User: The target is a HEPN domain-containing protein from Thermococcus: MSYKEWLKKAEKDLILSRLSLSEGIYDYAAFHAQQCAEKALKAFLVWSSKPIKKTHDIGELIILCSQIDGEFMELFELDVDLLTAYAVEARYPTLHEPDREEAERAIELAEIALSFVKSKITSP

The starting minibinder is: MILEMLDELAKYEKYREAAEVFRSYYKSKYGTAENLTREQAKKFKKAMRRVAREMGLDDEDSELMKLIDEYIDNPSPELKEKIKKLLKKLR

This is the structural model for those sequences.
Amino acid sequence: MSYKEWLKKAEKDLILSRLSLSEGIYDYAAFHAQQCAEKALKAFLVWSSKPIKKTHDIGELIILCSQIDGEFMELFELDVDLLTAYAVEARYPTLHEPDREEAERAIELAEIALSFVKSKITSP
Amino acid sequence: MILEMLDELAKYEKYREAAEVFRSYYKSKYGTAENLTREQAKKFKKAMRRVAREMGLDDEDSELMKLIDEYIDNPSPELKEKIKKLLKKLR
Repeated sequence: MSYKEWLKKAEKDLILSRLSLSEGIYDYAAFHAQQCAEKALKAFLVWSSKPIKKTHDIGELIILCSQIDGEFMELFELDVDLLTAYAVEARYPTLHEPDREEAERAIELAEIALSFVKSKITSP
Repeated sequence: MILEMLDELAKYEKYREAAEVFRSYYKSKYGTAENLTREQAKKFKKAMRRVAREMGLDDEDSELMKLIDEYIDNPSPELKEKIKKLLKKLR
């Protein structure tokens, strides 16, 4: 799968996260936000000719990207790695469900990740 | 100097990958800066803790991590020597 296909899938997840938010389905909004960031970071790895690991851990993906471009460490400063925890409810139902503010935050983090990756690919 | 401390960490296999990530980050963001501002140090320490957790080095109460945090805030030859001594003891 090309890096462009990974980016297209990331954008679709962002759309789904926003739709889920508008419908009040906050756990799925957070899930799709995490999926957006995961696919965006994988797109950067593919663009950089690196192998892809089967992982949902956003922090792990940030580290892999930062080994190529150290500026990716800024995503930790922006709390993008917290998306992993936000997505847990949809994968493994728990007592805690994200509220609207948490879902909105997750979408914001996904937008940061996607924009960051796009800027790196267009500005090597 | 923070880059010198990272070079010391890189001598040890356990910390080499993390040290290389931090060196790359430091150079990309701060270039040749010898000291960080308070805000820069806070952000750098935050990123370090997150990486340590992801690499299984997340003993945040460890003596080593506390000395590294202190060094980032106030680099000194004394703290550098404490870190070097502890690193030899650990590996």

All structures and outcomes here are computed predictions, not experimental measurements.

Give me a call on the binder mutations R50→A and V51→I together: keep, cut, or indifferent?

Advisor: Cut; predicted binding worsens sharply. In the starting binder's helix 3, R50 forms salt bridges with the target's D79 and D81, while V51 rests against its I63, M73 and F76. This candidate cannot be placed reliably on the target. Losing the charge pairing is a plausible cause, though either mutation could contribute.

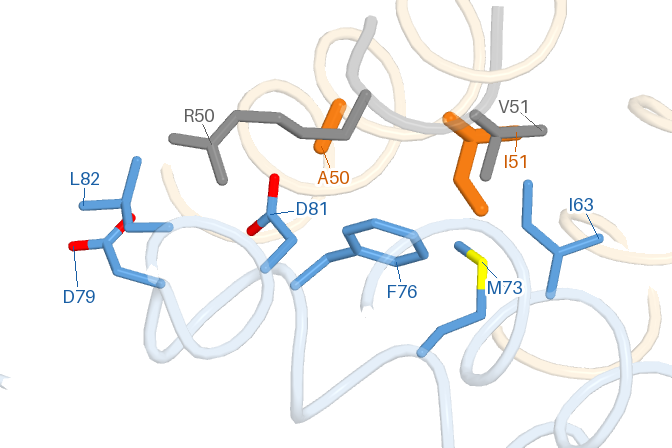
Binder mutations R50→A and V51→I near target I63, M73, F76, D79 and D81, with old side chains gray, new ones orange and target residues blue. Here and below, any dashes link polar atoms that lie close in one sampled model; the description keeps to bonds found in a majority of the models.

User: Do K29→E and K43→N hurt the binder's binding?

Advisor: Yes, they are predicted to hurt it badly. Both binder lysines meet target E77, K29 through a salt bridge from helix 2 and K43 by leaning on it from helix 3. No dependable binding mode remains. Removing two positive charges and adding a negative one probably suits this acidic patch poorly.

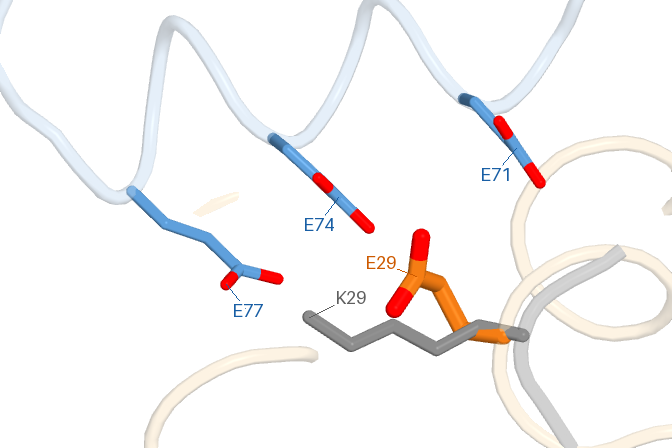
K29→E, overlaid on the earlier pose, with target E71, E74 and E77.

User: Explain what K29→D with K43→Y does to binding.

Advisor: It greatly impairs modelled binding. Aspartate puts a negative charge where the binder had a salt bridge to target E77, and tyrosine removes the other lysine touching that glutamate. Repulsion is a reasonable guess, but the complex is too uncertain to show new contacts.

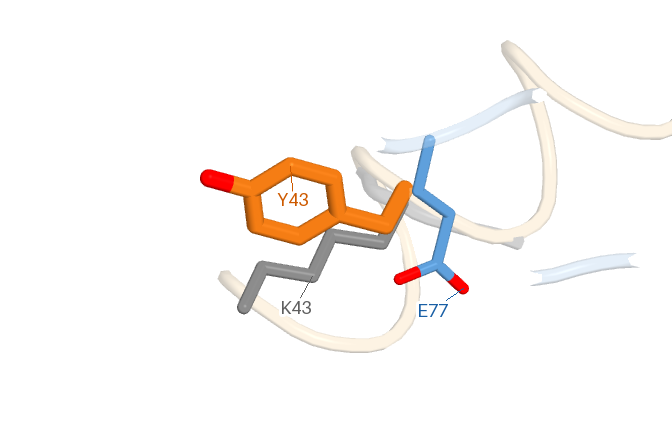
K43→Y, overlaid on the earlier pose, beside target E77.

User: Is this a worse binder after Y25→T and A47→V than the template, meaning the best design so far?

Advisor: Yes, it is expected to bind far worse. Binder Y25, in helix 2, lies against target M73 and hydrogen-bonds to E77, while binder A47, in helix 3, grazes target M73 and F76. The candidate finds no convincing position. Threonine may be too short to replace the ring, or valine may crowd the interface.

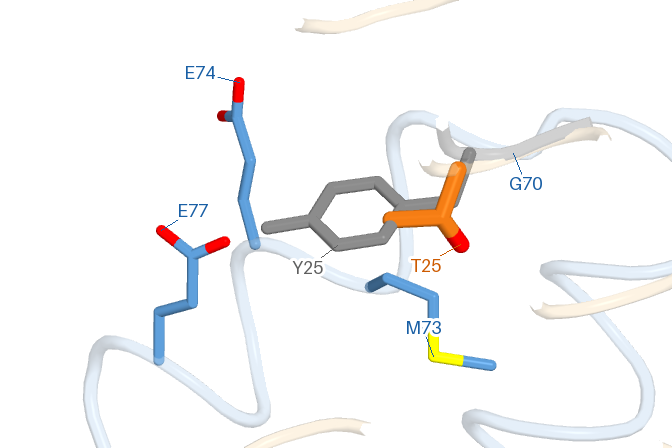
Y25→T with target G70, M73, E74 and E77.

User: Do F22→M, S24→N, K29→A and R50→L bring about stronger binding than the template's?

Advisor: No, predicted binding weakens greatly, and the binder's placement becomes unreliable. In helix 2, F22 touches target M73 and S24 skims target S66 and G70. The other two mutations remove the binder's salt bridges from K29 and R50 to target E77, D79 and D81. That seems costly, although the four effects cannot be separated.

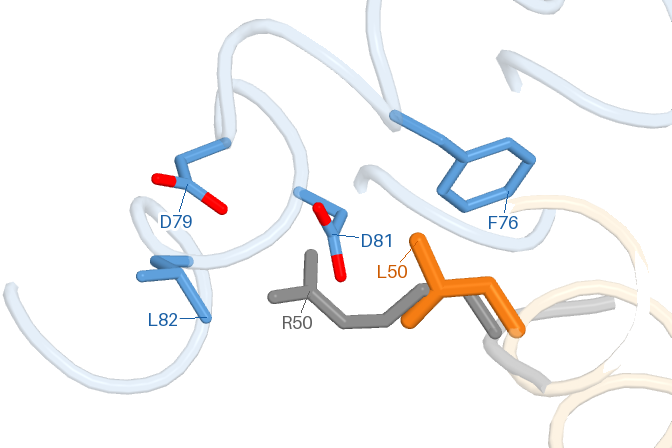
R50→L, overlaid on the earlier pose, with target F76, D79, D81 and L82.

User: Classify the effect of S28→Q on binding as increased, decreased, or unchanged.

Advisor: Essentially unchanged, by prediction. Binder S28, in helix 2, only brushes target G70 and E71, whereas glutamine reaches far enough to hydrogen-bond to the backbone of both. Such bonds may do little more than replace bonds to water. The starting design remains the template.

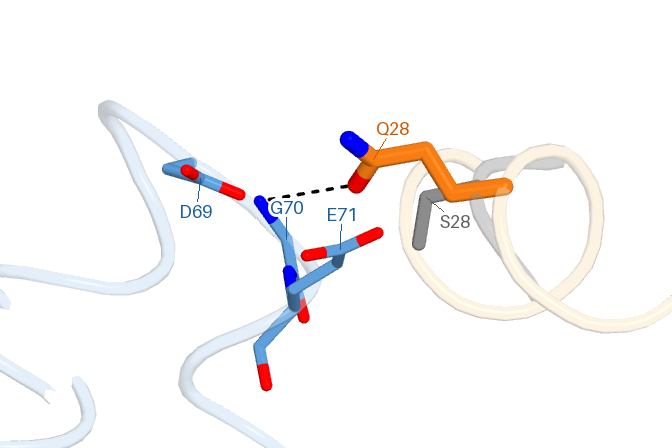
S28→Q with target D69, G70 and E71.

User: What is your call on Y25→F, A47→G, V51→L and K84→I: keep, cut, or indifferent?

Advisor: Cut; computed binding is much worse. Phenylalanine lacks the hydroxyl that binder Y25 offers target E77, and positions 47 and 51 change shape opposite target M73 and F76. Binder K84, in helix 5, has no lasting contact with the target. Without a trustworthy complex, no single mutation can be blamed.

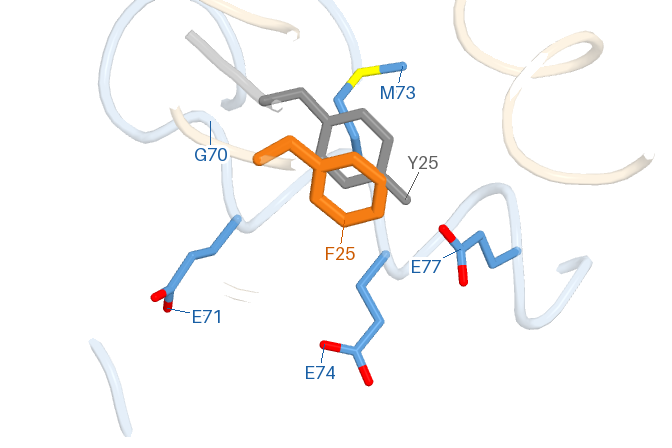
Y25→F with target G70, E71, M73, E74 and E77.

User: Does E17→V hurt binding?

Advisor: No, it is predicted to help a great deal. In helix 2, the binder trades glutamate's hydrogen bond to target Q67 for valine's nonpolar contact with the same residue. Binder V21 also gains contact with Q67, and binder R50 with target L82, although binder E54 comes close to the like-charged target E60. Shedding a negative charge near an acidic surface may help, as may closer packing around Q67. This candidate becomes the template.

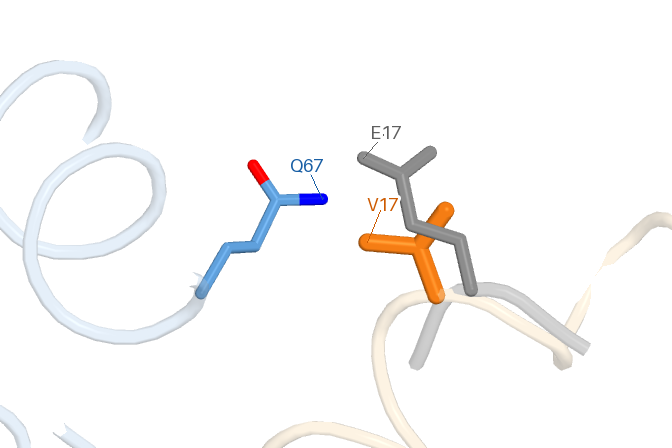
E17→V beside target Q67.

User: Explain what V17→L, Y25→Q, S28→A and E54→D do to binding.

Advisor: They severely impair predicted binding. In the template, binder V17 meets target Q67, Y25 lies over target G70 and M73, and S28 hydrogen-bonds to target E71. Binder E54, in helix 3, sits against target G59, E60 and I63. With all four altered, no clear binding mode emerges. The missing ring at 25 is one suspect among several.

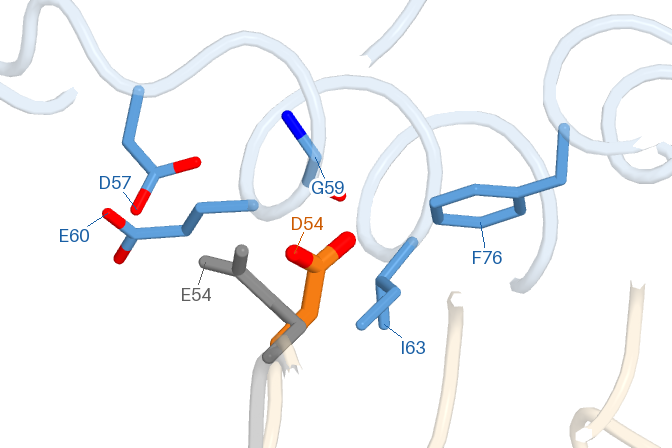
E54→D, overlaid on the earlier pose, with target D57, G59, E60 and I63.

User: Is the binder worse than the template after F22→D, S24→R, K43→R and R50→K?

Advisor: Yes, it is modelled to bind far worse, with no settled position on the target. The swaps at binder 43 and 50 preserve positive charge near target E77, D79 and D81. The others are more drastic: aspartate replaces a ring touching target M73, and a long arginine replaces a serine close to target G70. They look likelier to disrupt the fit, but neither is tested alone.

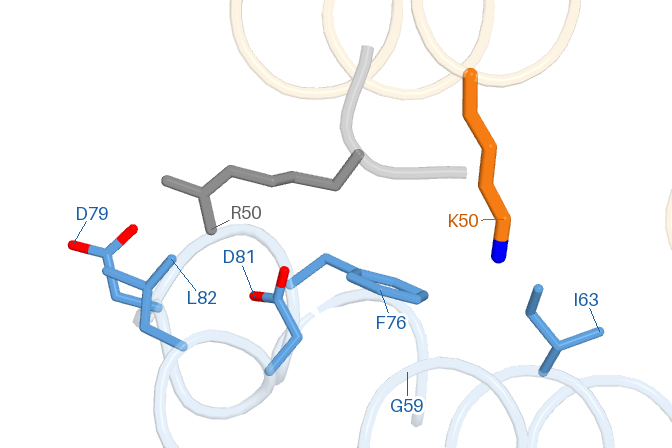
R50→K, overlaid on the earlier pose, with target F76, D79, D81 and L82.

User: Does V21→Y give stronger binding than the template has?

Advisor: No, expected binding weakens drastically. Binder V21, in helix 2, nestles among target S66, Q67 and M73. Tyrosine there is enough to leave the complex in doubt, probably because its ring is too large for the space.

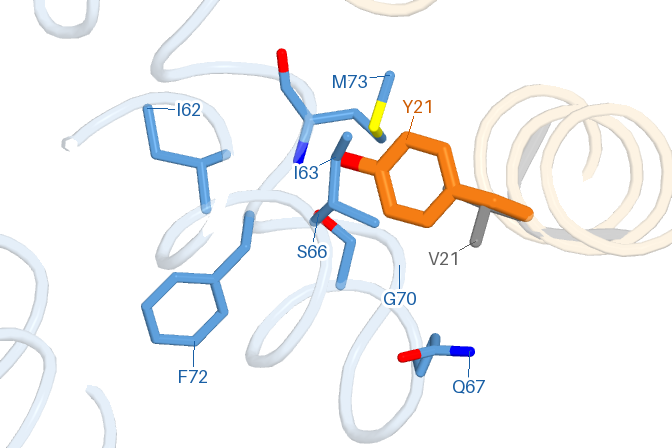
V21→Y, overlaid on the earlier pose, with target S66, Q67, G70 and M73.

User: With K29→F, K43→N, A47→N and E54→N, is binding increased, decreased, or unchanged?

Advisor: Decreased, by a wide predicted margin. The binder loses two lysines that touch target E77, gains a polar group facing target M73 and F76, and gives up a negative charge near target D57 and E60. Any relief from that last change is apparently outweighed, and no reliable new contacts can be described.

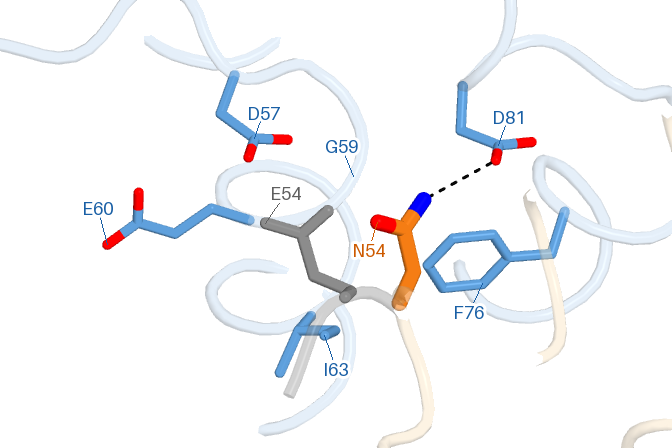
E54→N with target D57, G59, E60 and I63.

User: Give me a call on K29→R with K43→Y: keep, cut, or indifferent?

Advisor: Cut; modelled binding worsens greatly. Binder R29 preserves the salt bridge to target E77, but Y43 makes no consistent contact. Binder K46 also loses its hold on E77, and F22 leaves target M73. New hydrogen bonds from binder E20 to target Q67, and from binder S24 to the backbone of target S66 and G70, do not compensate. The contacts suggest that losing K43 is the main cost, without proving it.

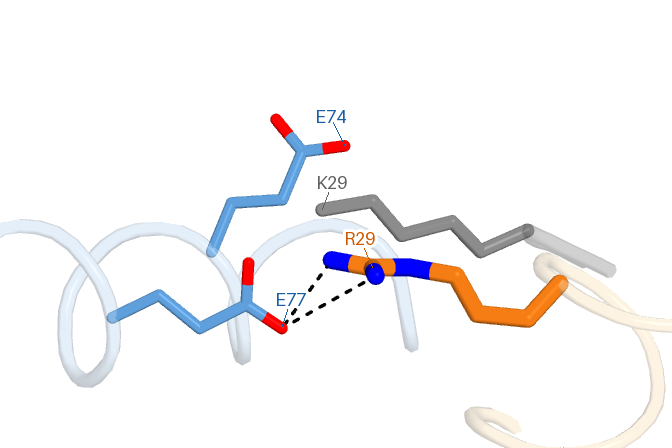
K29→R with target E74 and E77.

User: Do V21→I and R50→K hurt binding?

Advisor: No, the prediction is that they help. Binder I21 touches the same target residues as valine, S66, Q67 and M73, and its extra carbon may fill the space better. Binder K50 retains the salt bridges to target D79 and D81, gives up contact with L82 and adds a hydrogen bond to the backbone of target F76. Either could supply the gain, and both enter the template. Evidently the earlier candidate carrying R50→K did not rule out lysine here.

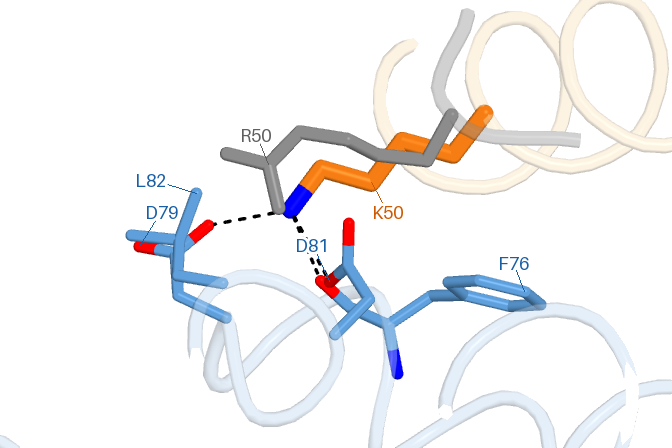
R50→K with target F76, D79, D81 and L82.

User: Explain how Y25→W, A47→G, E54→T and M65→I affect binding.

Advisor: They enhance computed binding. Binder W25 covers target G70, M73 and E77 as tyrosine does, though without the hydrogen bond to E77. Binder T54 stays against target G59, E60 and I63, losing a backbone hydrogen bond to E60 but also the negative charge near target D57. Binder G47 just grazes target M73, and position 65, in helix 4, has no regular target contact before or after.

A broader ring and less repulsion may outweigh the losses, which include binder F22's contact with target M73 and S28's bond to target E71. All four mutations carry forward, with the credit undivided.

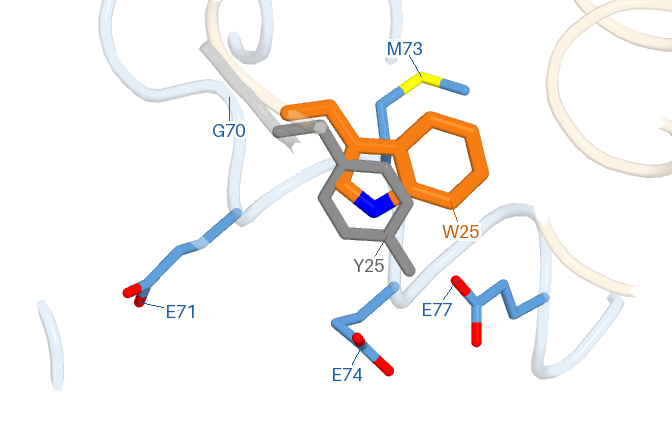
Y25→W with target G70, E71, M73, E74 and E77.

User: Is this a worse binder after K50→Y than the template is?

Advisor: Yes, it is predicted to bind much worse. Tyrosine still touches target F76, but the backbone hydrogen bond and the salt bridges to target D79 and D81 disappear. Further along helix 3, binder V51, T54 and M55 lose contact with target F76, G59 and I63, respectively. As a lone mutation, this is the clearest sign that position 50 needs a positive charge.

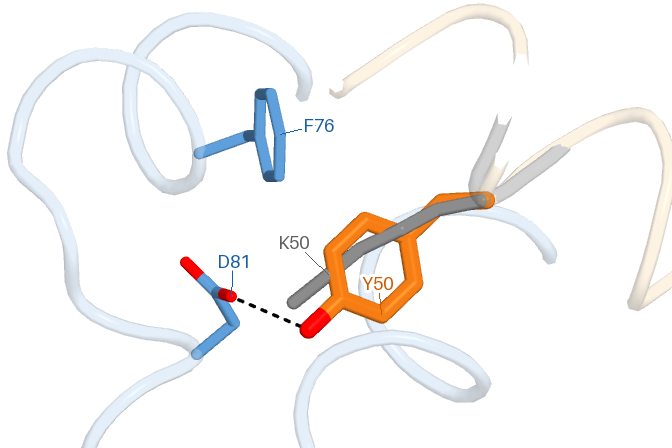
K50→Y with target F76 and D81, the old binder overlaid on the new pose.

User: Do F22→L and V51→L bring about stronger binding than the template's?

Advisor: Yes, stronger binding is predicted. Binder L51 meets the same hydrophobic target residues as valine, I63, M73 and F76, while L22 lightly touches M73 where phenylalanine has no stable contact. Binder W25 gains packing and a hydrogen bond with target E74, and S28 settles against target E71, though K29 loses its salt bridge to target E77. The leucines may seat the two helices more snugly. Both join the template.

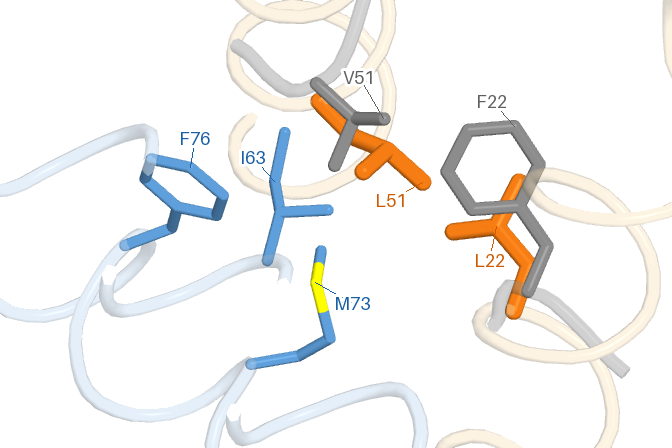
F22→L and V51→L with target I63, M73 and F76.

User: Classify binding after K46→R and K50→L as increased, decreased, or unchanged.

Advisor: Greatly decreased, according to the prediction. In helix 3, binder R46 now pairs with both target D79 and D81, but abandons lysine's contacts with target E77. Binder L50, unable to form salt bridges, lies against target G59, I63 and F76. The whole binder shifts: V17 leaves target Q67, and W25 loses target G70 and its bond to E74 while gaining contacts with F76 and E77. A charge at 46 seems unable to stand in for one at 50, and the template stays as it is.

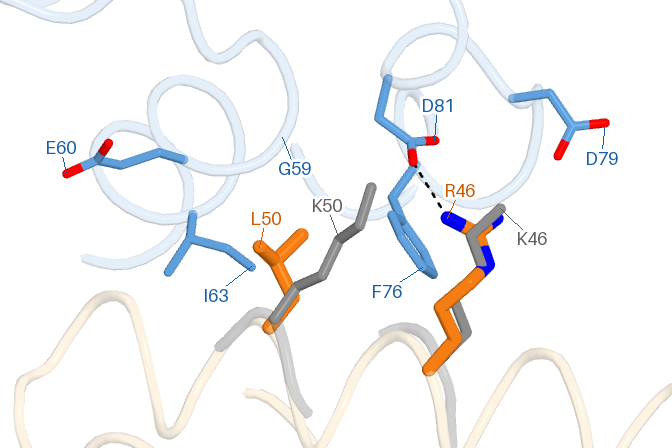
K46→R and K50→L with target I63, F76, D79 and D81, the old binder overlaid on the new pose.

User: Which design comes out best, and what does this target want from a binder?

Advisor: The best carries E17→V, V21→I, F22→L, Y25→W, A47→G, R50→K, V51→L, E54→T and M65→I. Its interface is confidently modelled, and it is predicted to bind far better than the start.

Its sequence is: MILEMLDELAKYEKYRVAAEILRSWYKSKYGTAENLTREQAKKFKKGMRKLARTMGLDDEDSELIKLIDEYIDNPSPELKEKIKKLLKKLR

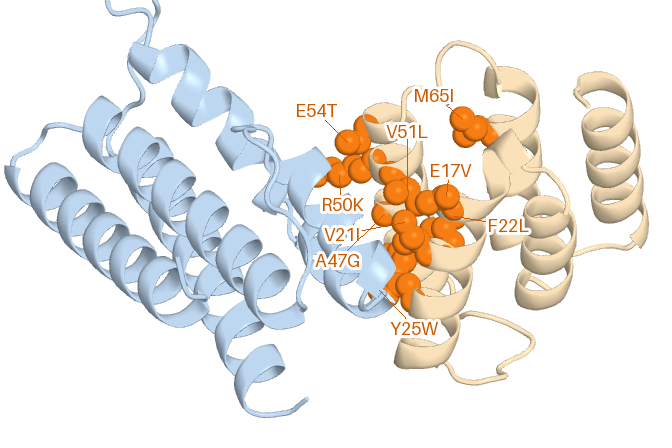
The whole final complex, with the target pale blue, the binder pale orange and side chains that differ from the start as orange spheres.

The predictions favor two helices that cover the target's hydrophobic I63, M73 and F76 and bring positive charge to the acidic residues alongside. On binder helix 2, that means valine at 17 against target Q67, a modest branched side chain such as isoleucine at 21, and a large aromatic at 25, where tryptophan spans target G70, M73, E74 and E77. On helix 3, they favor leucine at 51 on the hydrophobic patch, with neutral T54 and M55 against target I63.

For charge, they favor lysine or arginine at binder 50, paired with target D79 and D81. They also favor retaining binder K29, K43 and K46, which end up beside target E74, E77 and D79.

They argue against an uncharged residue at 50 or a ring as bulky as tyrosine at 21, and, less directly, against acids at 22 or 29 and nonaromatic residues at 25. Only E17→V shows a gain in isolation, so the other substitutions are supported as combinations. R50→K, A47→G and V51→L each appear in both losing and winning candidates, so a poor prediction for a group does not condemn every mutation in it.